The binder covered a mostly helical surface of an HTH arsR-type domain-containing protein from Archaeoglobales, where exposed aromatic and proline side chains lay among polar and charged ones. The structures were modelled rather than measured, so every effect on binding described here is a prediction.

Target sequence: MIICRKYFMEILLLLDESPMSFNELARVLKAYPDTLTRRLKEMKNAGLITDSRREGKLRYELTEKGRKAAKLVKDLRRILDELNEVIQE

Starting binder sequence: MSERYIRLARAILRILGGEDQASPERIEGHGRAAEEAVRRYPAPGEEGLSGKLREFARASFKPDTAEALIEDDDFREEFFAAVRRFRAQ

Co-folded model of the target and the binder:
């Protein structure tokens, strides 16, 4: 499942805050470039992100579908954090 | 291959934050790519640096990744800086 792949949820959450370039994403995620490119292509093919060139800079941003997914990921992360707290008790 | 090219390859990967995700074998391959890029495009000016960038990226990564790096203005600037520091040593 794409949602379980490395960087998938993190990319959604990052792009929900602002559009970002390839370099910015790779640096924040500390991702090997080929891995990041593969994930971004998968997410674009799924209709979650798009790229655009603004003022000479290539940036990724969420589509409307991507924003819906990011909202669900925020809820999922909150639930997982709560589950982890129960386990740590 | 000279250890200085290994150090250059590591510096370039640090621009993207991906150094820790690269195996020793990948680092050596990046070192060889860096050495070839410097050899093939020896000029220190912008044209030579652009040639080094294209050669390094295309030798180091899958085609989609290489083109994303070549098109990323922030990576381009950081790559040029890394190569300039390398040649000043």
């Amino acid at each position: 499942m794409i949602i379980c792949r490395k960087y998938f949820m993190e990319i959604l959450l990052l792009l929900d805050e602002s559009p970002m370039s390839f370099n910015e994403l790779a640096r924040v995620l500390k991702a090997y470039p080929d891995t990041l490119t593969r994930r971004l292509k998968e997410m674009k093919n799924a209709g979650l992100i798009t790229d655009s060139r603004r003022e000479g800079k290539l940036r990724y941003e969420l589509t409307e579908k991507g924003r819906k997914a990011a909202k669900l990921v925020k809820d999922l992360r909150r639930i997982l954090d709560e589950l982890n707290e129960v386990i740590q008790e | 291959m000279s250890e200085r090219y290994i150090r250059l390859a590591r510096a370039i990967l640090r621009i993207l934050g991906g150094e820790d995700q690269a195996s020793p074998e990948r680092i050596e391959g990046h070192g060889r790519a860096a050495e070839e890029a410097v050899r093939r495009y020896p000029a220190p000016g912008e044209e030579g640096l652009s040639g080094k960038l294209r050669e390094f990226a295309r030798a180091s990564f899958k085609p989609d990744t290489a083109e994303a790096l070549i098109e990323d203005d922030d990576f381009r600037e950081e790559f040029f800086a890394a190569v300039r520091r390398f040649r000043a040593q």

At the outset, the binder's first two helices and the loop between them lay along the target's R27, Y32 and P33. Its fourth helix reached F22, D34, T37 and K41, and its fifth met N23.

The first variant, G18→K/A68→D, was a far poorer predicted binder than the starting design. Binder G18, in the loop after the first helix, had only grazed target K30, A31 and Y32, while A68 in the fourth helix had rested against target F22. The variant could not be placed reliably on the target. A lysine near K30 or a carboxylate against an aromatic ring could each be costly, and both mutations were dropped.

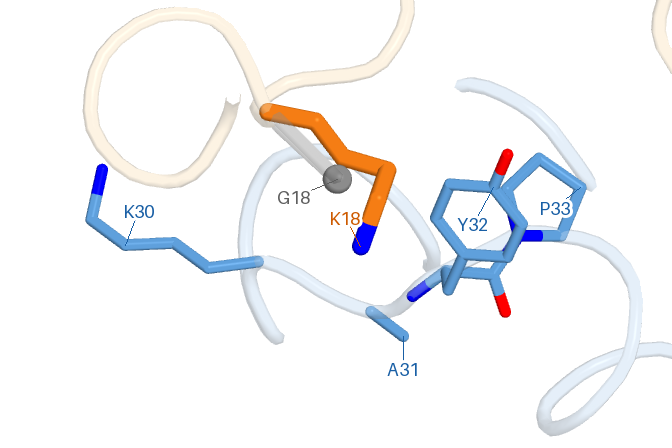
G18→K near target K30, A31, Y32 and P33, with the old side chain in gray, the new one in orange and target residues in blue. Only one of the repeated predictions is pictured each time, with dashes for its possible hydrogen bonds; some don't hold up in repeat predictions, and the text doesn't count them.

Q21→V/A22→L, in the same binder loop, left computed binding about where it was. Valine could not make the glutamine's hydrogen bond to target K6, and leucine leaned on target Y32 as alanine had. The K6 bond appeared dispensable, unless the larger leucine made up for it. The starting design was retained.

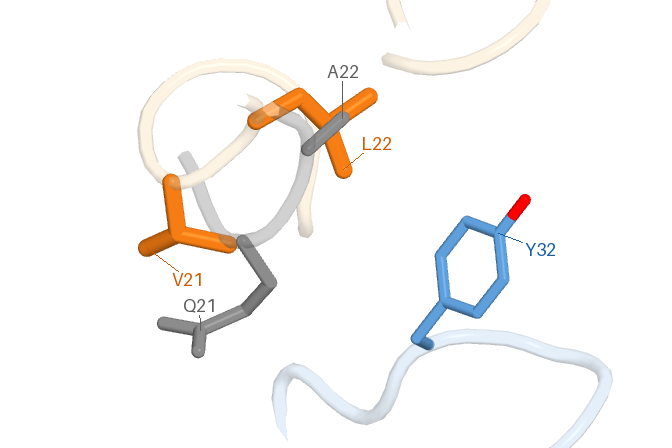
Q21→V/A22→L beside target Y32, with the old binder laid onto the new pose.

With L16→F, in the binder's first helix, the ranking was essentially unchanged. Leucine had touched target N23, A26 and P33 and shared a backbone hydrogen bond with R27. Phenylalanine kept only the A26 and P33 contacts, so the site seemed to accept either large hydrophobic side chain. The mutation was not adopted at this point.

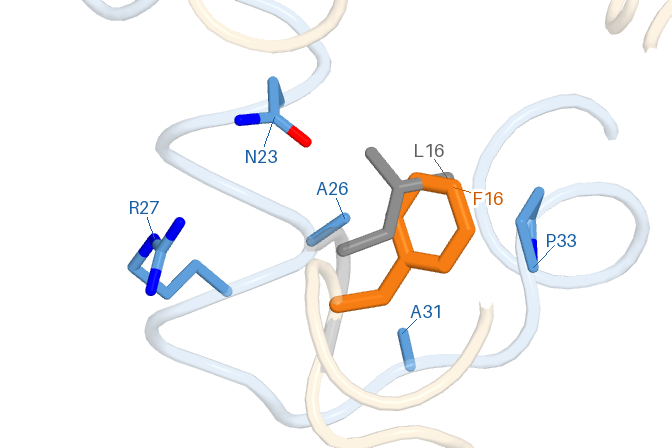
L16→F among target N23, A26, R27, A31 and P33.

R14→K/F75→I ranked worse and was set aside. Binder R14, in the first helix, had made no lasting contact with the target, whereas F75 in the fifth helix had lain against target N23. The variant's binding position was uncertain. Losing the flat ring beside the asparagine amide was a plausible cause, though an indirect effect of R14→K could not be excluded.

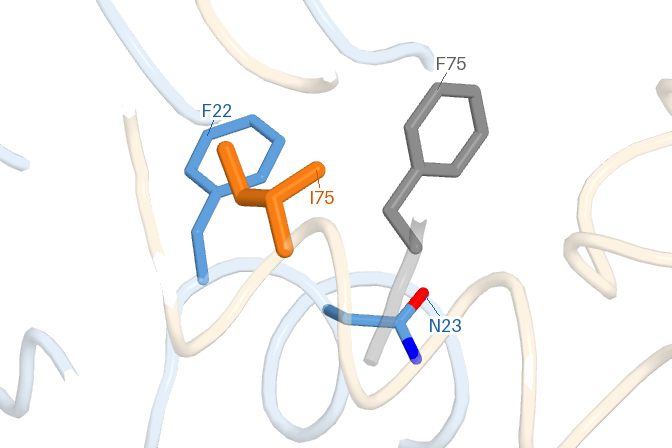
F75→I near target F22 and N23, with the variant laid onto the earlier design's pose.

L16→F/G18→V was predicted to boost binding greatly. Where binder G18 had skimmed the target loop, valine sat firmly against K30, A31 and Y32, and F16 rested on P33. Elsewhere, binder L13 reached target Y32 and binder Q21 hydrogen-bonded to the K30 backbone, while the A22 contact with Y32 and the binder E71 salt bridge to target R53 disappeared.

Because L16→F alone had been neutral, the gain probably came from valine filling space that glycine left empty, although it may have needed F16 beside it. This became the best design so far, and both mutations were carried forward.

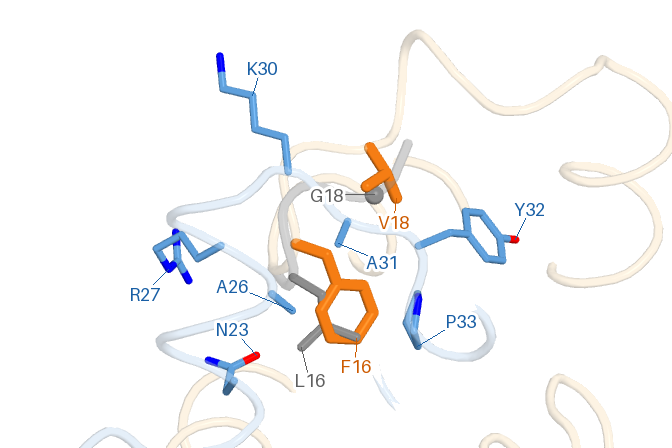
L16→F/G18→V with target N23, A26, R27, K30, A31, Y32 and P33.

Computed binding went down sharply with F16→M/D72→S. Methionine only brushed target P33 and nearby residues. Binder D72, in the loop between the fourth and fifth helices, had hydrogen-bonded to target S21 and the backbone of F22 and N23, and the shorter, neutral serine hardly reached them. Binder E71 regained target R53 and touched L58, but L13 left Y32. A carboxylate suits exposed backbone amides, so its removal may have mattered, as may the loss of the ring. Neither mutation was kept.

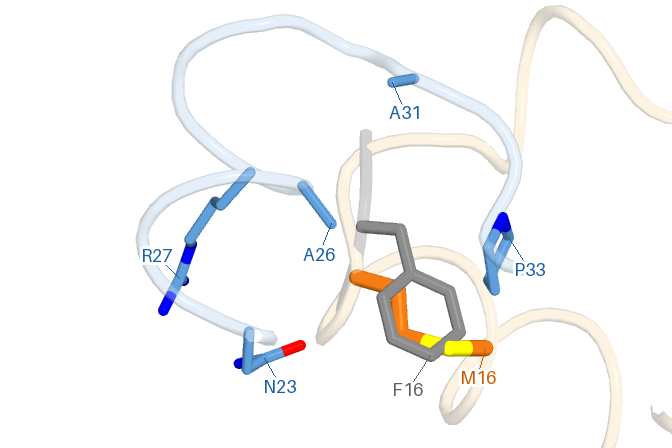
F16→M among target N23, A26, R27, A31 and P33.

D64→E ranked level with the best design so far and was not taken up. The aspartate in the binder's fourth helix had formed a salt bridge with target K41, while the longer glutamate made only glancing contact with T37 and K41. That bridge apparently contributed little, as is common for ion pairs exposed to water.

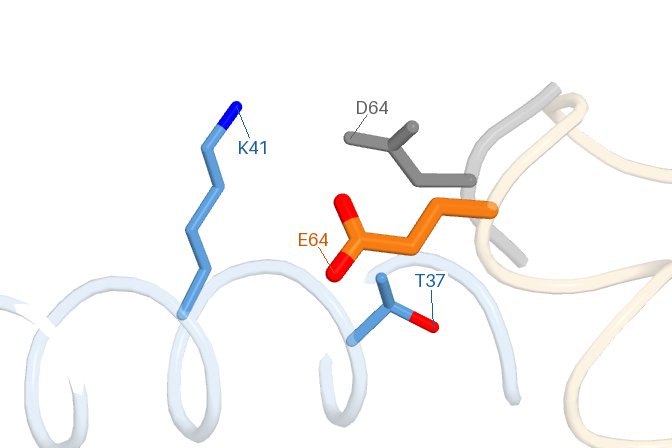
D64→E beside target T37 and K41.

The modelled interaction also held steady with K62→S, in the loop before the binder's fourth helix. Lysine had lain against target D34, with its positive charge near target R38. Serine kept the backbone hydrogen bond to D34, added a side-chain bond and removed the possible repulsion. These gains may have merely offset the lost packing, and K62 stayed.

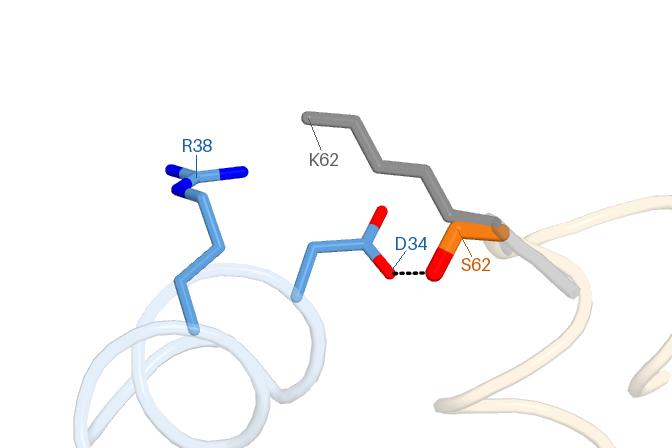
K62→S beside target D34 and R38.

F16→Q/H30→V was a much poorer predicted binder. Binder F16 had covered target P33, and H30 in the second helix had hydrogen-bonded to target Y32. No dependable arrangement of the complex emerged. Glutamine put a polar group at a nonpolar contact and valine could not make the histidine's bond, so either could have been responsible. Both were discarded.

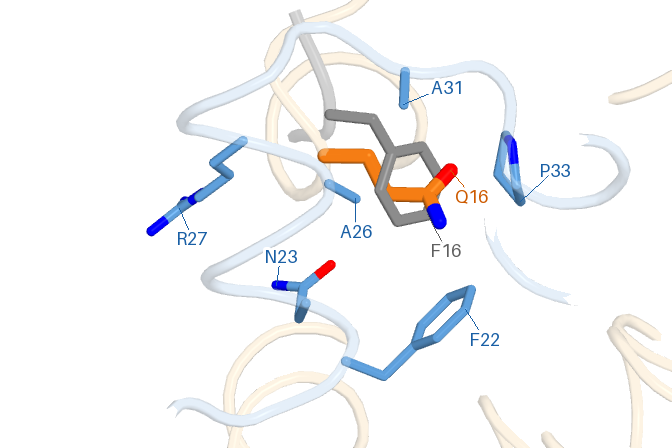
F16→Q near target F22, N23, A26, R27, A31 and P33.

V18→P/Q21→K was predicted to diminish binding severely and was also dropped. Proline retained target K30 but lost valine's contacts with A31 and Y32, perhaps because its ring constrained the binder loop. Lysine gave up the hydrogen bond to the K30 backbone and brought a positive charge near target K6. Binder L13 again left Y32, and the return of the bridge from binder E71 to target R53 did not compensate.

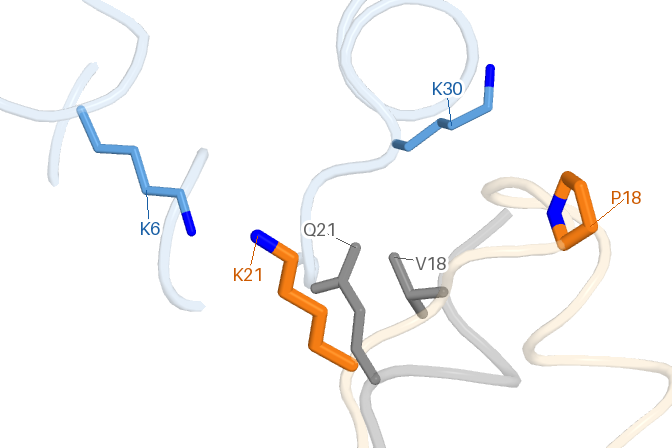
V18→P/Q21→K near target K6 and K30, with the old binder laid onto the new pose.

For F16→G/L69→I, the modelled interaction got much weaker, and the best design so far stood. Glycine lost the contact with target P33 and scarcely met N23, A26 and R27, while binder L13 came away from Y32. Isoleucine in the fourth helix kept leucine's contact with target F22 and added P33. The gap left at position 16, together with glycine's tendency to loosen a helix, seemed the likelier cause, though the mutations were not separated.

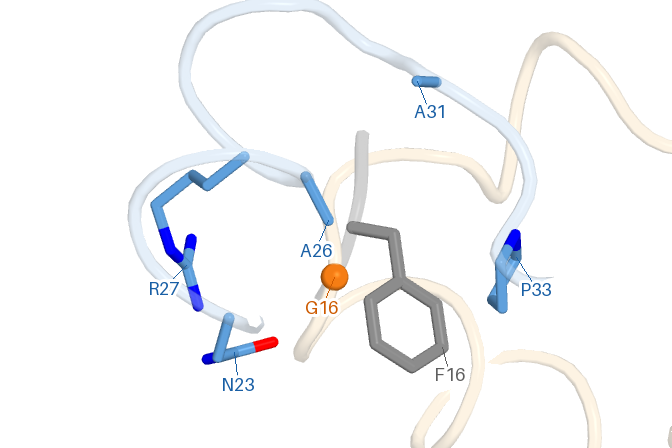
F16→G among target N23, A26, R27, A31 and P33.

F61→R ranked far worse and was rejected. From the loop before the binder's fourth helix, phenylalanine had spanned target Y32, P33 and D34. With arginine, the model could not settle on how the proteins met. This single mutation suggested that the site needed a hydrophobic ring against the tyrosine and proline, and that a charge complementary to D34 was no substitute.

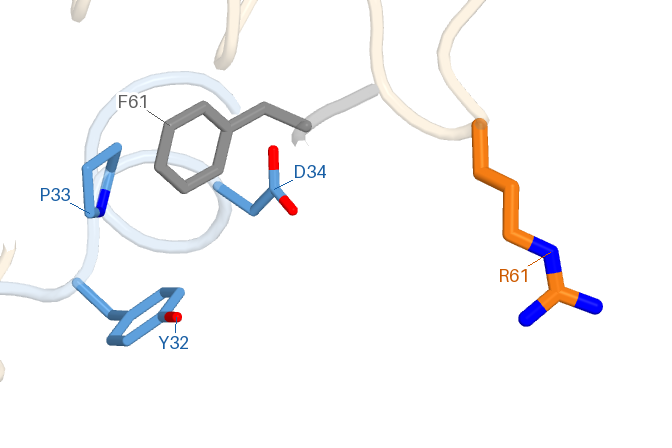
F61→R near target Y32, P33 and D34, with the variant laid onto the earlier design's pose.

R26→Q, in the binder's second helix, made no appreciable difference to computed binding. Both side chains lay against target Y32, so the contact probably relied on their shared carbon stem more than on the charge. R26 remained.

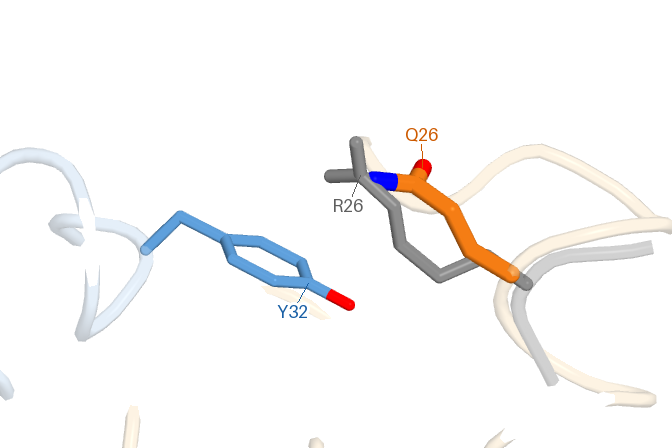
R26→Q beside target Y32.

E78→R, in the binder's fifth helix, was a better predicted binder. Glutamate had formed a salt bridge with target R27, and arginine lay against that same residue despite their matching charges. Binder L69 gained target P33, and binder D74 gained a hydrogen bond to target N23 and a contact with E24, while L13 lost Y32.

Charge pairing alone would have suggested the opposite result. Arginines can stack, however, and the added contacts nearby may have outweighed the repulsion. R78 was carried forward with F16 and V18 in the new best design so far.

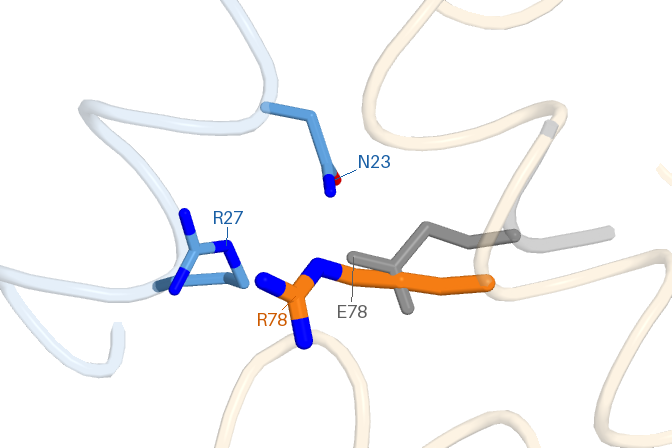
E78→R beside target N23 and R27.

Computed binding went down with H30→N/R78→Q. Asparagine did not maintain binder H30's hydrogen bond to target Y32, and glutamine made only slight contact with target N23 and R27. Binder Q21 also lost its bond to the target K30 backbone. Both shorter side chains had withdrawn from the target, so the decline could not be assigned to one, and neither was kept.

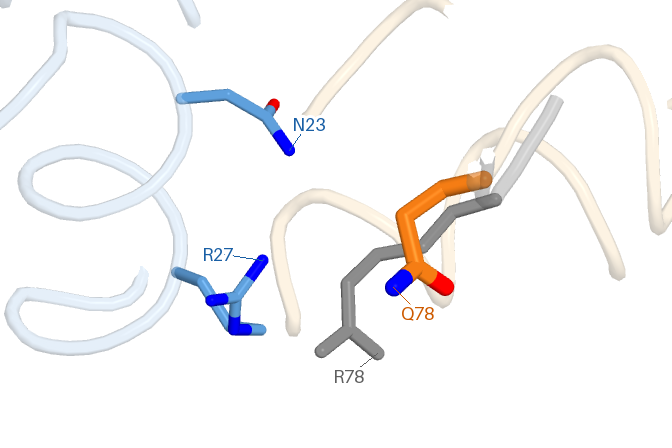
R78→Q beside target N23 and R27.

F61→D/F75→K was predicted to diminish binding heavily, and it too was discarded. It replaced the binder's rings against target Y32, P33, D34 and N23 with charges, and no trustworthy complex was obtained. Aspartate would have lost the hydrophobic contact while approaching the negative D34. Given the F61→R result, position 61 could have explained the drop alone, leaving the effect of K75 unknown.

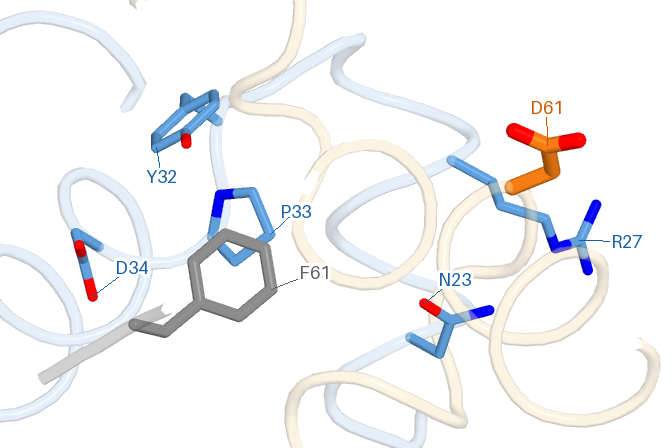
F61→D near target N23, R27, Y32, P33 and D34, with the variant laid onto the earlier design's pose.

The best design overall was L16→F/G18→V/E78→R, a far better predicted binder than the start, with a confidently modelled interface.

Final binder sequence: MSERYIRLARAILRIFGVEDQASPERIEGHGRAAEEAVRRYPAPGEEGLSGKLREFARASFKPDTAEALIEDDDFRERFFAAVRRFRAQ

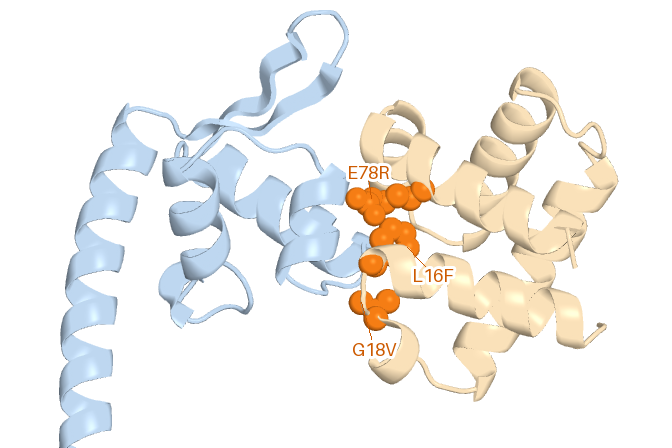
The whole final complex, with the target in pale blue, the binder in pale orange and side chains that differ from the start as orange spheres.

For this target, the predictions favored hydrophobic cover of the stretch from K30 to P33: valine at binder position 18, phenylalanine at 61, and leucine or phenylalanine at 16. Around that patch, they favored keeping binder H30 bonded to target Y32, D72 against the F22 and N23 backbone, F75 against N23, and nonpolar A68 and L69 against F22, although these were changed only in paired mutations. Beside target R27, arginine at binder position 78 ranked above glutamate.

Binder positions 26, 62 and 64 tolerated the polar replacements tried, and 21 and 22 accepted hydrophobic ones in the starting design. The clearest thing to avoid was a charge at position 61. Variants with lysine or proline at 18, or methionine, glutamine or glycine at 16, also ranked far worse, though each carried a second mutation. Overall, the predictions favored close packing around target Y32 and P33 over salt bridges at the edge of the interface.